Minibinder design against a glutaredoxin

The target is a glutaredoxin from Alphaproteobacteria.

Target sequence: MTDQATLDAIDKAVKSNDVVLFMKGTPTFPQCGFSSVVVQVLDYLGVEYVSTNVLEDQAVREGIKAYSDWPTIPQLYVKGEFVGGCDIVKEMFESGELRDFMKDNGIALEEA

Starting minibinder: SERVERLRRHLELLLENAPSEEAKREVRAMLEILARAGARKIASIYRKLIRFFKKNPELMKRYFRVFFPNED

Structure prediction before any mutation:
Amino acid sequence: MTDQATLDAIDKAVKSNDVVLFMKGTPTFPQCGFSSVVVQVLDYLGVEYVSTNVLEDQAVREGIKAYSDWPTIPQLYVKGEFVGGCDIVKEMFESGELRDFMKDNGIALEEA
Amino acid sequence: SERVERLRRHLELLLENAPSEEAKREVRAMLEILARAGARKIASIYRKLIRFFKKNPELMKRYFRVFFPNED
């Protein structure tokens, strides 16, 4: 079983911030290509977000997978809702759906 | 497009292996969306797949990497 204190902390983080990214590495220094793709997409759209480097916290790394019922990193959350990882974020970006999704949720975007 | 064709093939594989009429109906609905809307709804279909797999964990075990190969 995953530690309940960790799950509660994750829940608080995703609900307290408009956009949350769980990733390997940091936005400045991603340590996985899949995490890098999500960072690049968010940077292109000019989305403000907070990030957590799961490589620095093994409890969070395991906890986020249990929290979402999703087995992989990265994981993007918007307004407390799990959006997806690299594949879904990339597809939403390429189709224009990510831009629309962010706007529908009141997330400020910078013009590209 | 290659993205539409790939998703269509993968959904057809999932349909062939869905164990219940409820699961088959959901996969057919995703195929219908893809046929009507093409690439514009690919991400919407992937997000429906997240919910579908949560309801069908045995199918998730077998087919997750087919749909989500770029995950770690």

Nothing here has been measured: every structure and every effect on binding is a computed prediction.

The first candidate carries R47→V, and the binder is predicted to bind less tightly than the starting design, which stays the reference (the best design so far). In helix 3 of the binder, R47 forms a salt bridge with target E81 and a hydrogen bond to the backbone of target V83. Valine can supply neither, which probably explains the loss, although the candidate cannot be placed reliably on the target.

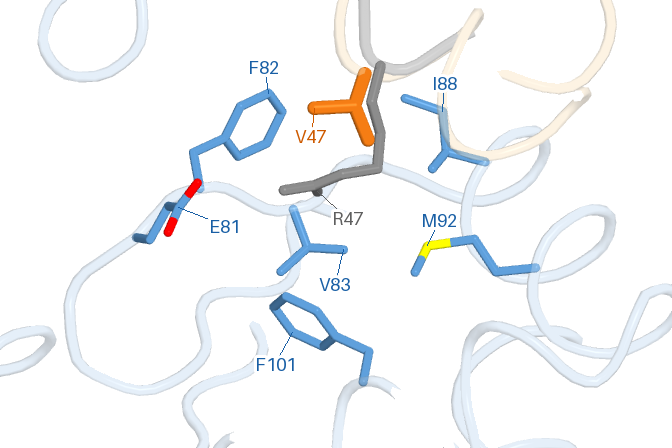
R47→V near target E81, V83, I88 and M92, with the old side chain in gray, the new one in orange and target residues in blue. Each close-up shows one of several predicted models, with close polar atoms joined by dashes; a bond that most other predictions lack is treated as absent in the text.

F68→Q leaves the binder's predicted hold on the target looser than that of the reference. F68 sits in the loop after the binder's helix 4 and rests against target W70 and I88. The glutamine candidate has no dependable bound structure, but a polar amide is likely a poor partner for these hydrophobic side chains.

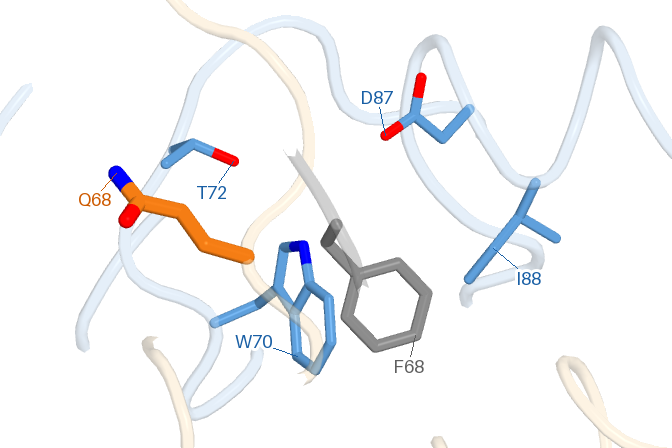
F68→Q beside target W70, T72, D87 and I88.

R3→D is computed to be unfavorable for binding. From helix 1 of the binder, R3 makes salt bridges with target E91 and E94. Where the altered binder sits is uncertain, though the charge reversal plausibly turns attraction to these glutamates into repulsion.

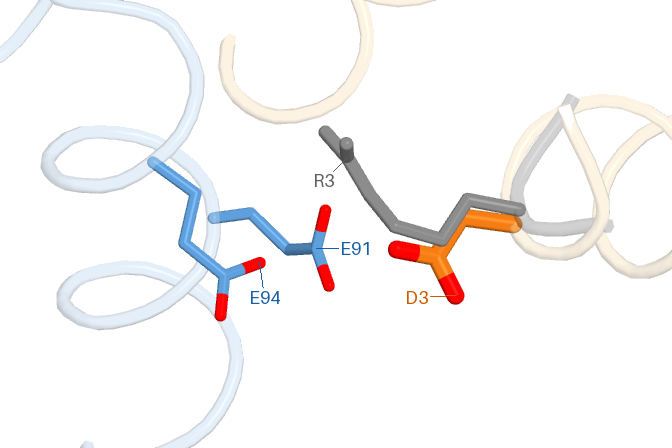
R3→D with target E91 and E94.

Against the reference, the E71→L candidate loses on predicted affinity. E71, in the binder's terminal loop, lies along target T72, G85, C86 and D87, hydrogen bonding to T72 and to the backbone of C86 and D87. Leucine yields no trustworthy placement. It removes a negative charge close to target D87, but the hydrogen bonds it cannot make seem to matter more.

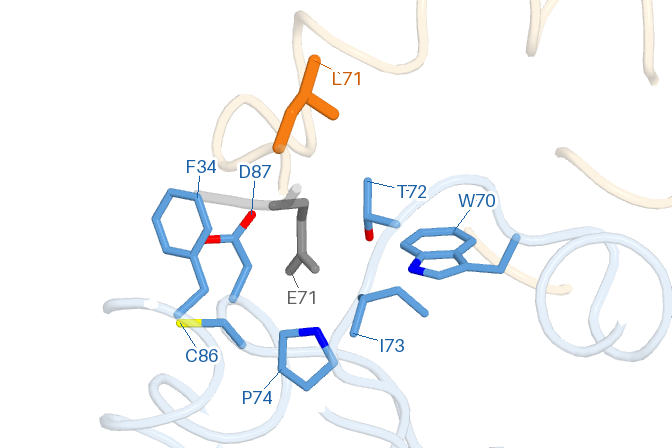
E71→L among target F34, T72, C86 and D87.

With Y46→K, the binder is predicted to bind the target more tightly, and this candidate becomes the reference. The tyrosine, in binder helix 3, leans on target I88 and E91. Lysine keeps the I88 contact and adds a salt bridge with target D87, suggesting that this acidic patch prefers a positive charge to a ring. Nearby, binder R47 now reaches target I88, while binder E71 gives up its packing against target C86 and is no longer close to the like charge of target D87.

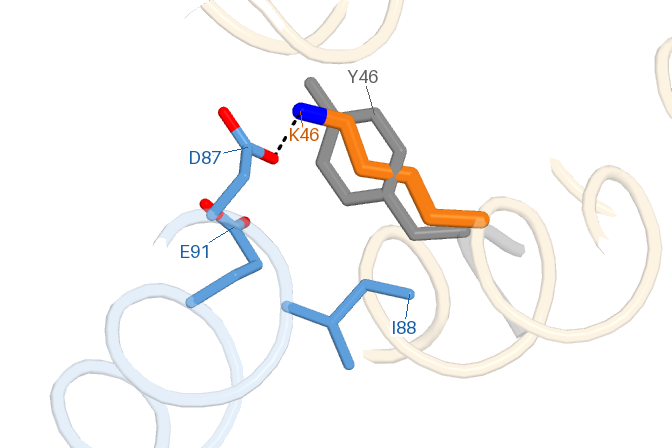
Y46→K next to target D87, I88 and E91.

I50→M leaves the modelled hold much tighter, and it joins K46 in the reference. Isoleucine at this helix 3 position of the binder touches target W70, F82 and I88. Methionine retains those partners and extends to target V83, although binder K46 loses touch with target I88. The longer, unbranched and more flexible side chain probably fits this hydrophobic surface more fully.

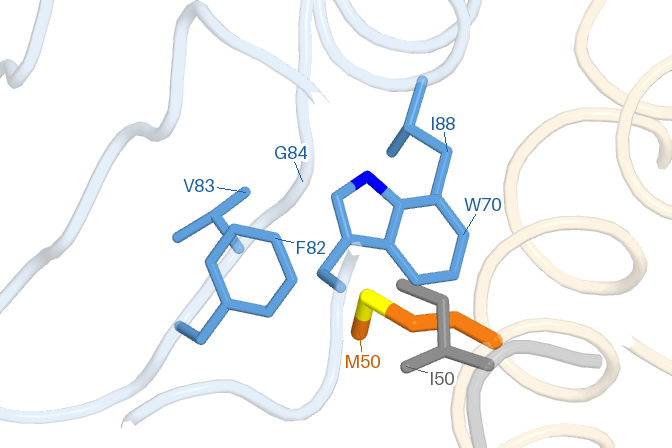
I50→M with target W70, F82, V83, G84 and I88.

K46→Y, which restores the original residue with M50 now present, is predicted to be strongly unfavorable for binding. In the reference, binder K46 pairs with the charges of target D87 and E91. Tyrosine merely lies against E91, and binder E71 regains its packing with target C86. The reversal supports the inference that charge is what makes lysine useful here.

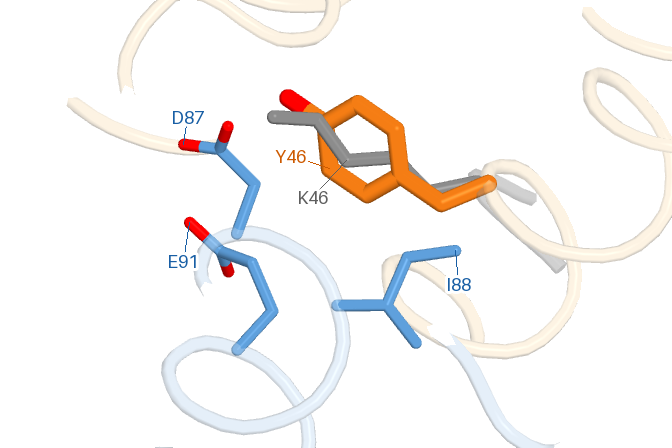
K46→Y beside target D87, I88 and E91.

Against the reference, the F64→W candidate loses heavily on computed affinity. F64, in binder helix 4, contacts target W70, P71 and T72, and tryptophan meets the same residues. The contacts therefore do not explain the drop, though the larger ring system may be hard to accommodate.

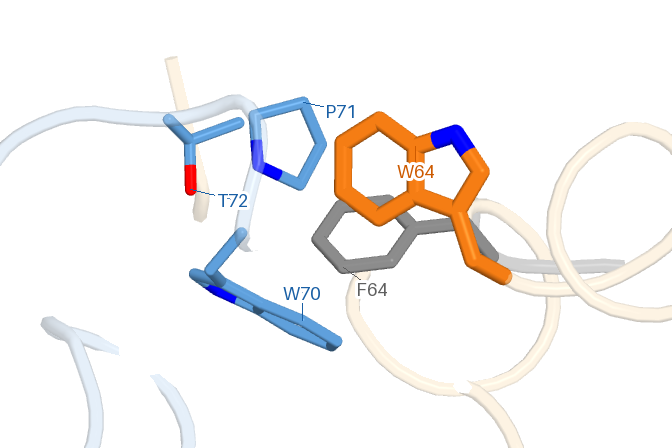
F64→W near target W70, P71 and T72.

With F68→V, the binder is expected to bind far less tightly. In the current reference, the binder's F68 ring lies against target W70, D87 and I88, whereas valine only grazes W70. The rest of the loop changes its contacts too: binder N70 loses packing and a hydrogen bond with target D87, and binder D72 leaves target F34. Binder E71 picks up target F34 and C86, and D72 gains a backbone hydrogen bond with target K24, but these apparently cannot make up for the missing ring.

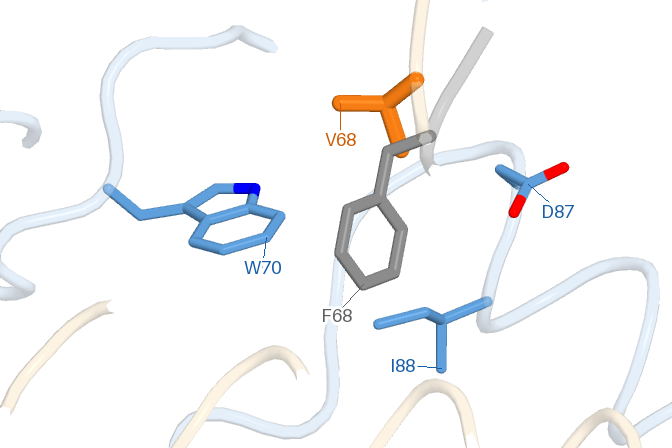
F68→V with target W70, D87 and I88.

F68→L leaves the predicted hold much looser than in the reference. No reliable complex emerges, so it is unknown whether leucine keeps any of the ring's contacts with target W70, D87 and I88. The result suggests that hydrophobicity alone is not enough at this loop position.

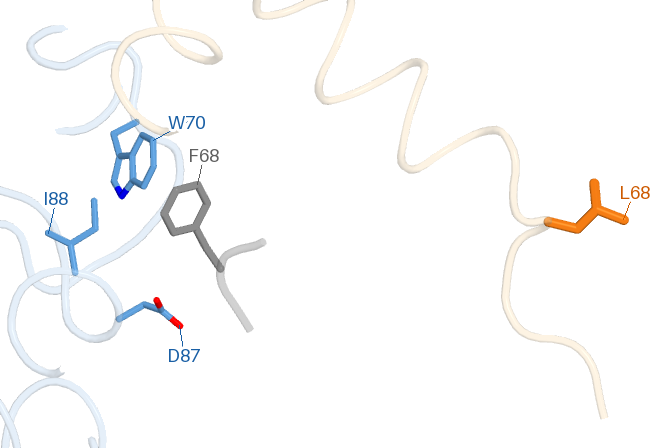
F68→L, with the candidate overlaid on the earlier design's pose, near target W70, D87 and I88.

F67→R is modelled as strongly unfavorable for binding. F67, in binder helix 4, makes only glancing contact with target D87, and the arginine candidate's position on the target is unresolved. So slight a contact does not account for the loss. One possibility is that the phenylalanine supports the binder's own structure just ahead of the terminal loop.

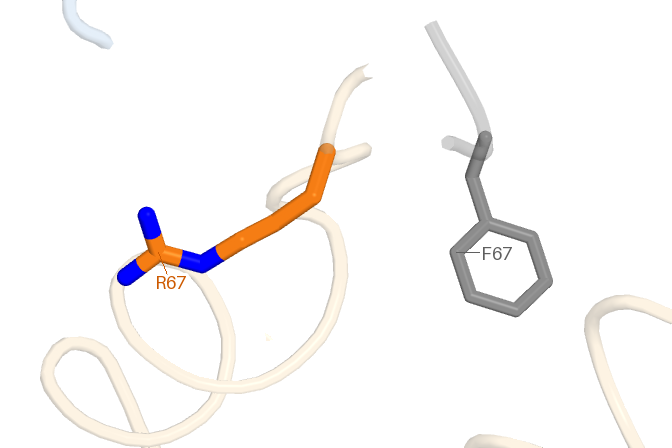
F67→R, with the candidate overlaid on the earlier design's pose and no target residue near enough to draw.

Against the reference, the F68→I candidate loses by a wide margin on predicted affinity. Isoleucine still meets target W70 and D87, but lacks the contact that binder F68 has with target I88. A branched aliphatic side chain seems unable to span this site as the flat ring does.

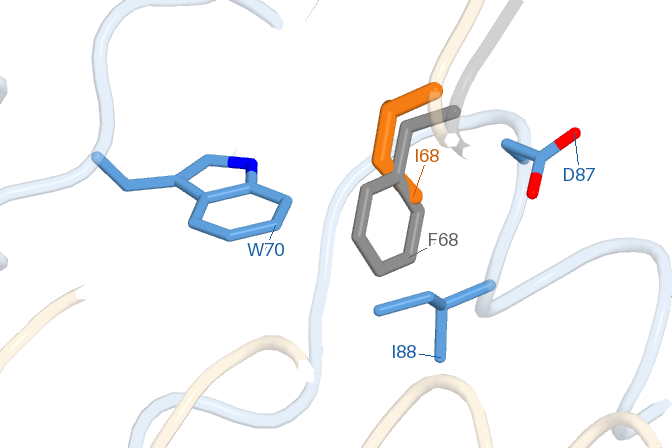
F68→I beside target W70, D87 and I88.

With R47→V, now made alongside K46 and M50, the binder is again predicted to bind less tightly. Here binder R47 lies against target I88 and M92, besides forming its salt bridge with target E81 and its hydrogen bond to the backbone of target V83. Valine just brushes I88. Arginine probably serves both through its long stem, which covers hydrophobic residues, and through its charged tip.

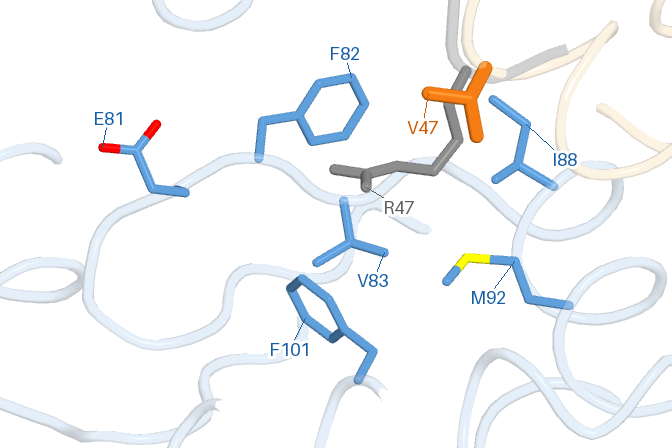
R47→V among target E81, V83, I88 and M92.

F68→Y leaves the computed hold about as it was, and the reference keeps F68. Tyrosine contacts target W70, D87 and I88 just as phenylalanine does. The shared six-membered ring appears to do the work, with the hydroxyl tolerated but adding no evident benefit.

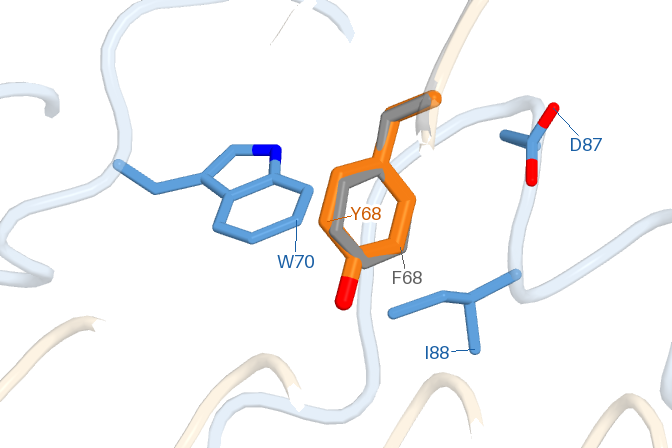
F68→Y next to target W70, D87 and I88.

E71→I is predicted to be highly unfavorable for binding. Binder E71 fits against target T72, G85 and D87, with hydrogen bonds to T72 and the backbone of target C86 and D87. Isoleucine loses all of this and only skims target F34. Packing is also lost between binder N70 and target D87, and between binder D72 and target F34. As with leucine, the likely cause is that a hydrocarbon cannot replace a hydrogen bond acceptor that anchors the loop.

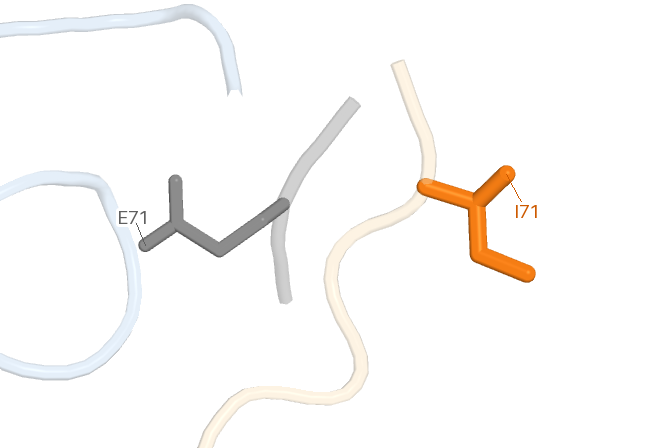
E71→I, with the old binder overlaid on the new pose and no target residue near enough to draw.

Against the reference, the F68→W candidate loses on modelled affinity. Tryptophan keeps the contact with target W70 but trades target D87 and I88 for P71. Binder K54 loses its hydrogen bond to the backbone of target S68, and binder N70 loses packing and a hydrogen bond with target D87. Being aromatic seems insufficient when the ring system is large enough to disturb other contacts.

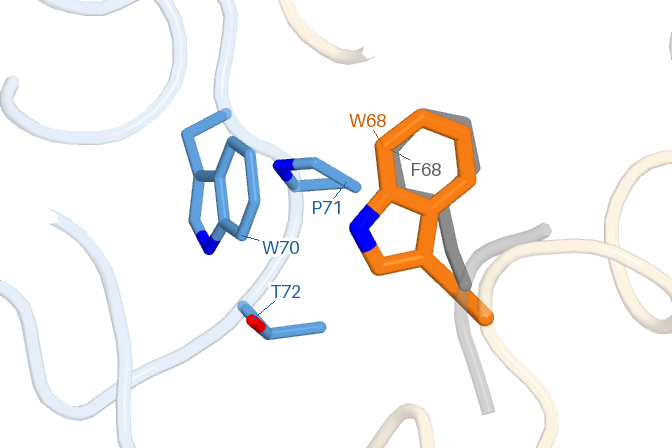
F68→W, with the old binder overlaid on the new pose, near target W70, P71 and T72.

With F64→L, the binder is predicted to bind more tightly, and the replacement enters the reference with K46 and M50. Leucine in binder helix 4 stays against target W70 and P71 but no longer reaches target T72. Meanwhile binder F53 comes into contact with target W70, and binder K54 with target F82. A smaller side chain may let helix 3 settle more closely, which would also fit the poor result for tryptophan at position 64.

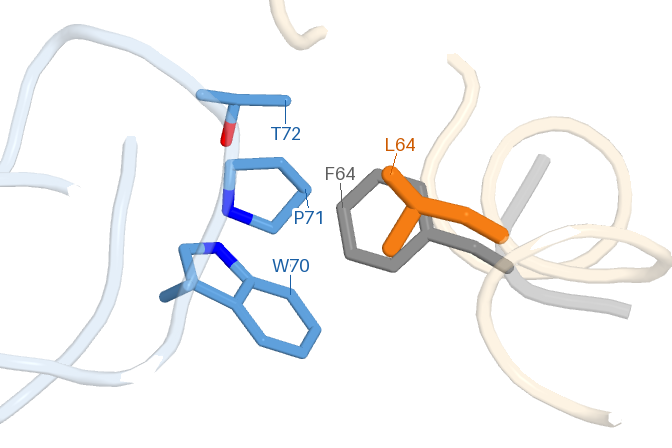
F64→L with target W70, P71 and T72.

K54→F leaves the expected hold much looser than in the reference. K54, in binder helix 3, hydrogen bonds to the backbone of target S68 and lies along target D69 and F82. Phenylalanine keeps that packing and adds target W70, but cannot form the hydrogen bond. Binder M60 also parts from target P71, while binder N70 gains a hydrogen bond between its backbone and that of target D87. The added contacts probably do not compensate for losing the lysine's charged amino group.

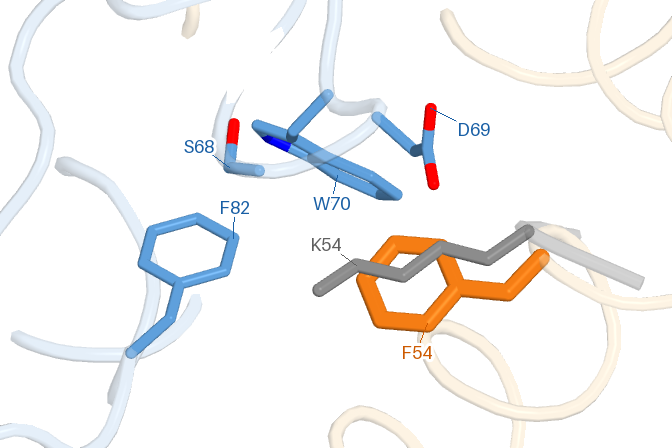
K54→F beside target S68, D69, W70 and F82.

The best design overall is Y46→K/I50→M/F64→L. It is predicted to bind far more tightly than the starting design, and its interface is modelled with confidence.

Final sequence: SERVERLRRHLELLLENAPSEEAKREVRAMLEILARAGARKIASIKRKLMRFFKKNPELMKRYLRVFFPNED

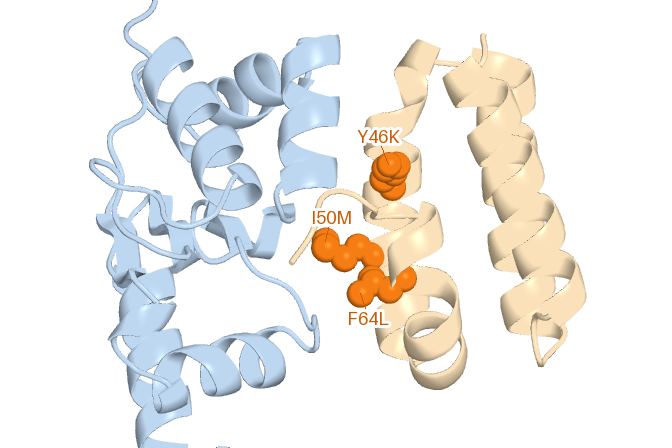
The whole final complex, with the target in pale blue, the binder in pale orange and the side chains that differ from the start as orange spheres.

The predictions favor a binder that covers the hydrophobic surface around target W70, P71, F82 and I88 with side chains of closely matched size. On the binder, that means methionine over isoleucine at 50, leucine over an aromatic at 64, and phenylalanine or tyrosine at 68, with F53 and M60 also meeting target W70. Around this center, they favor positive charges facing the target's acids: binder R3 toward target E91, K46 toward target D87 and R47 toward target E81. They also favor hydrogen bonds to the target's backbone, from binder K54 at target S68 and from binder E71 at target C86 and D87. Binder N70 and D72 add polar contacts in the terminal loop, though no replacement tests them.

The binder changes to avoid, according to the predictions, are a negative charge at 3, a return to tyrosine at 46, hydrophobic replacements for R47, K54 or E71, tryptophan at 64 or 68, and glutamine or a branched aliphatic at 68. They also favor keeping binder F67 over arginine, despite how little of the target it touches.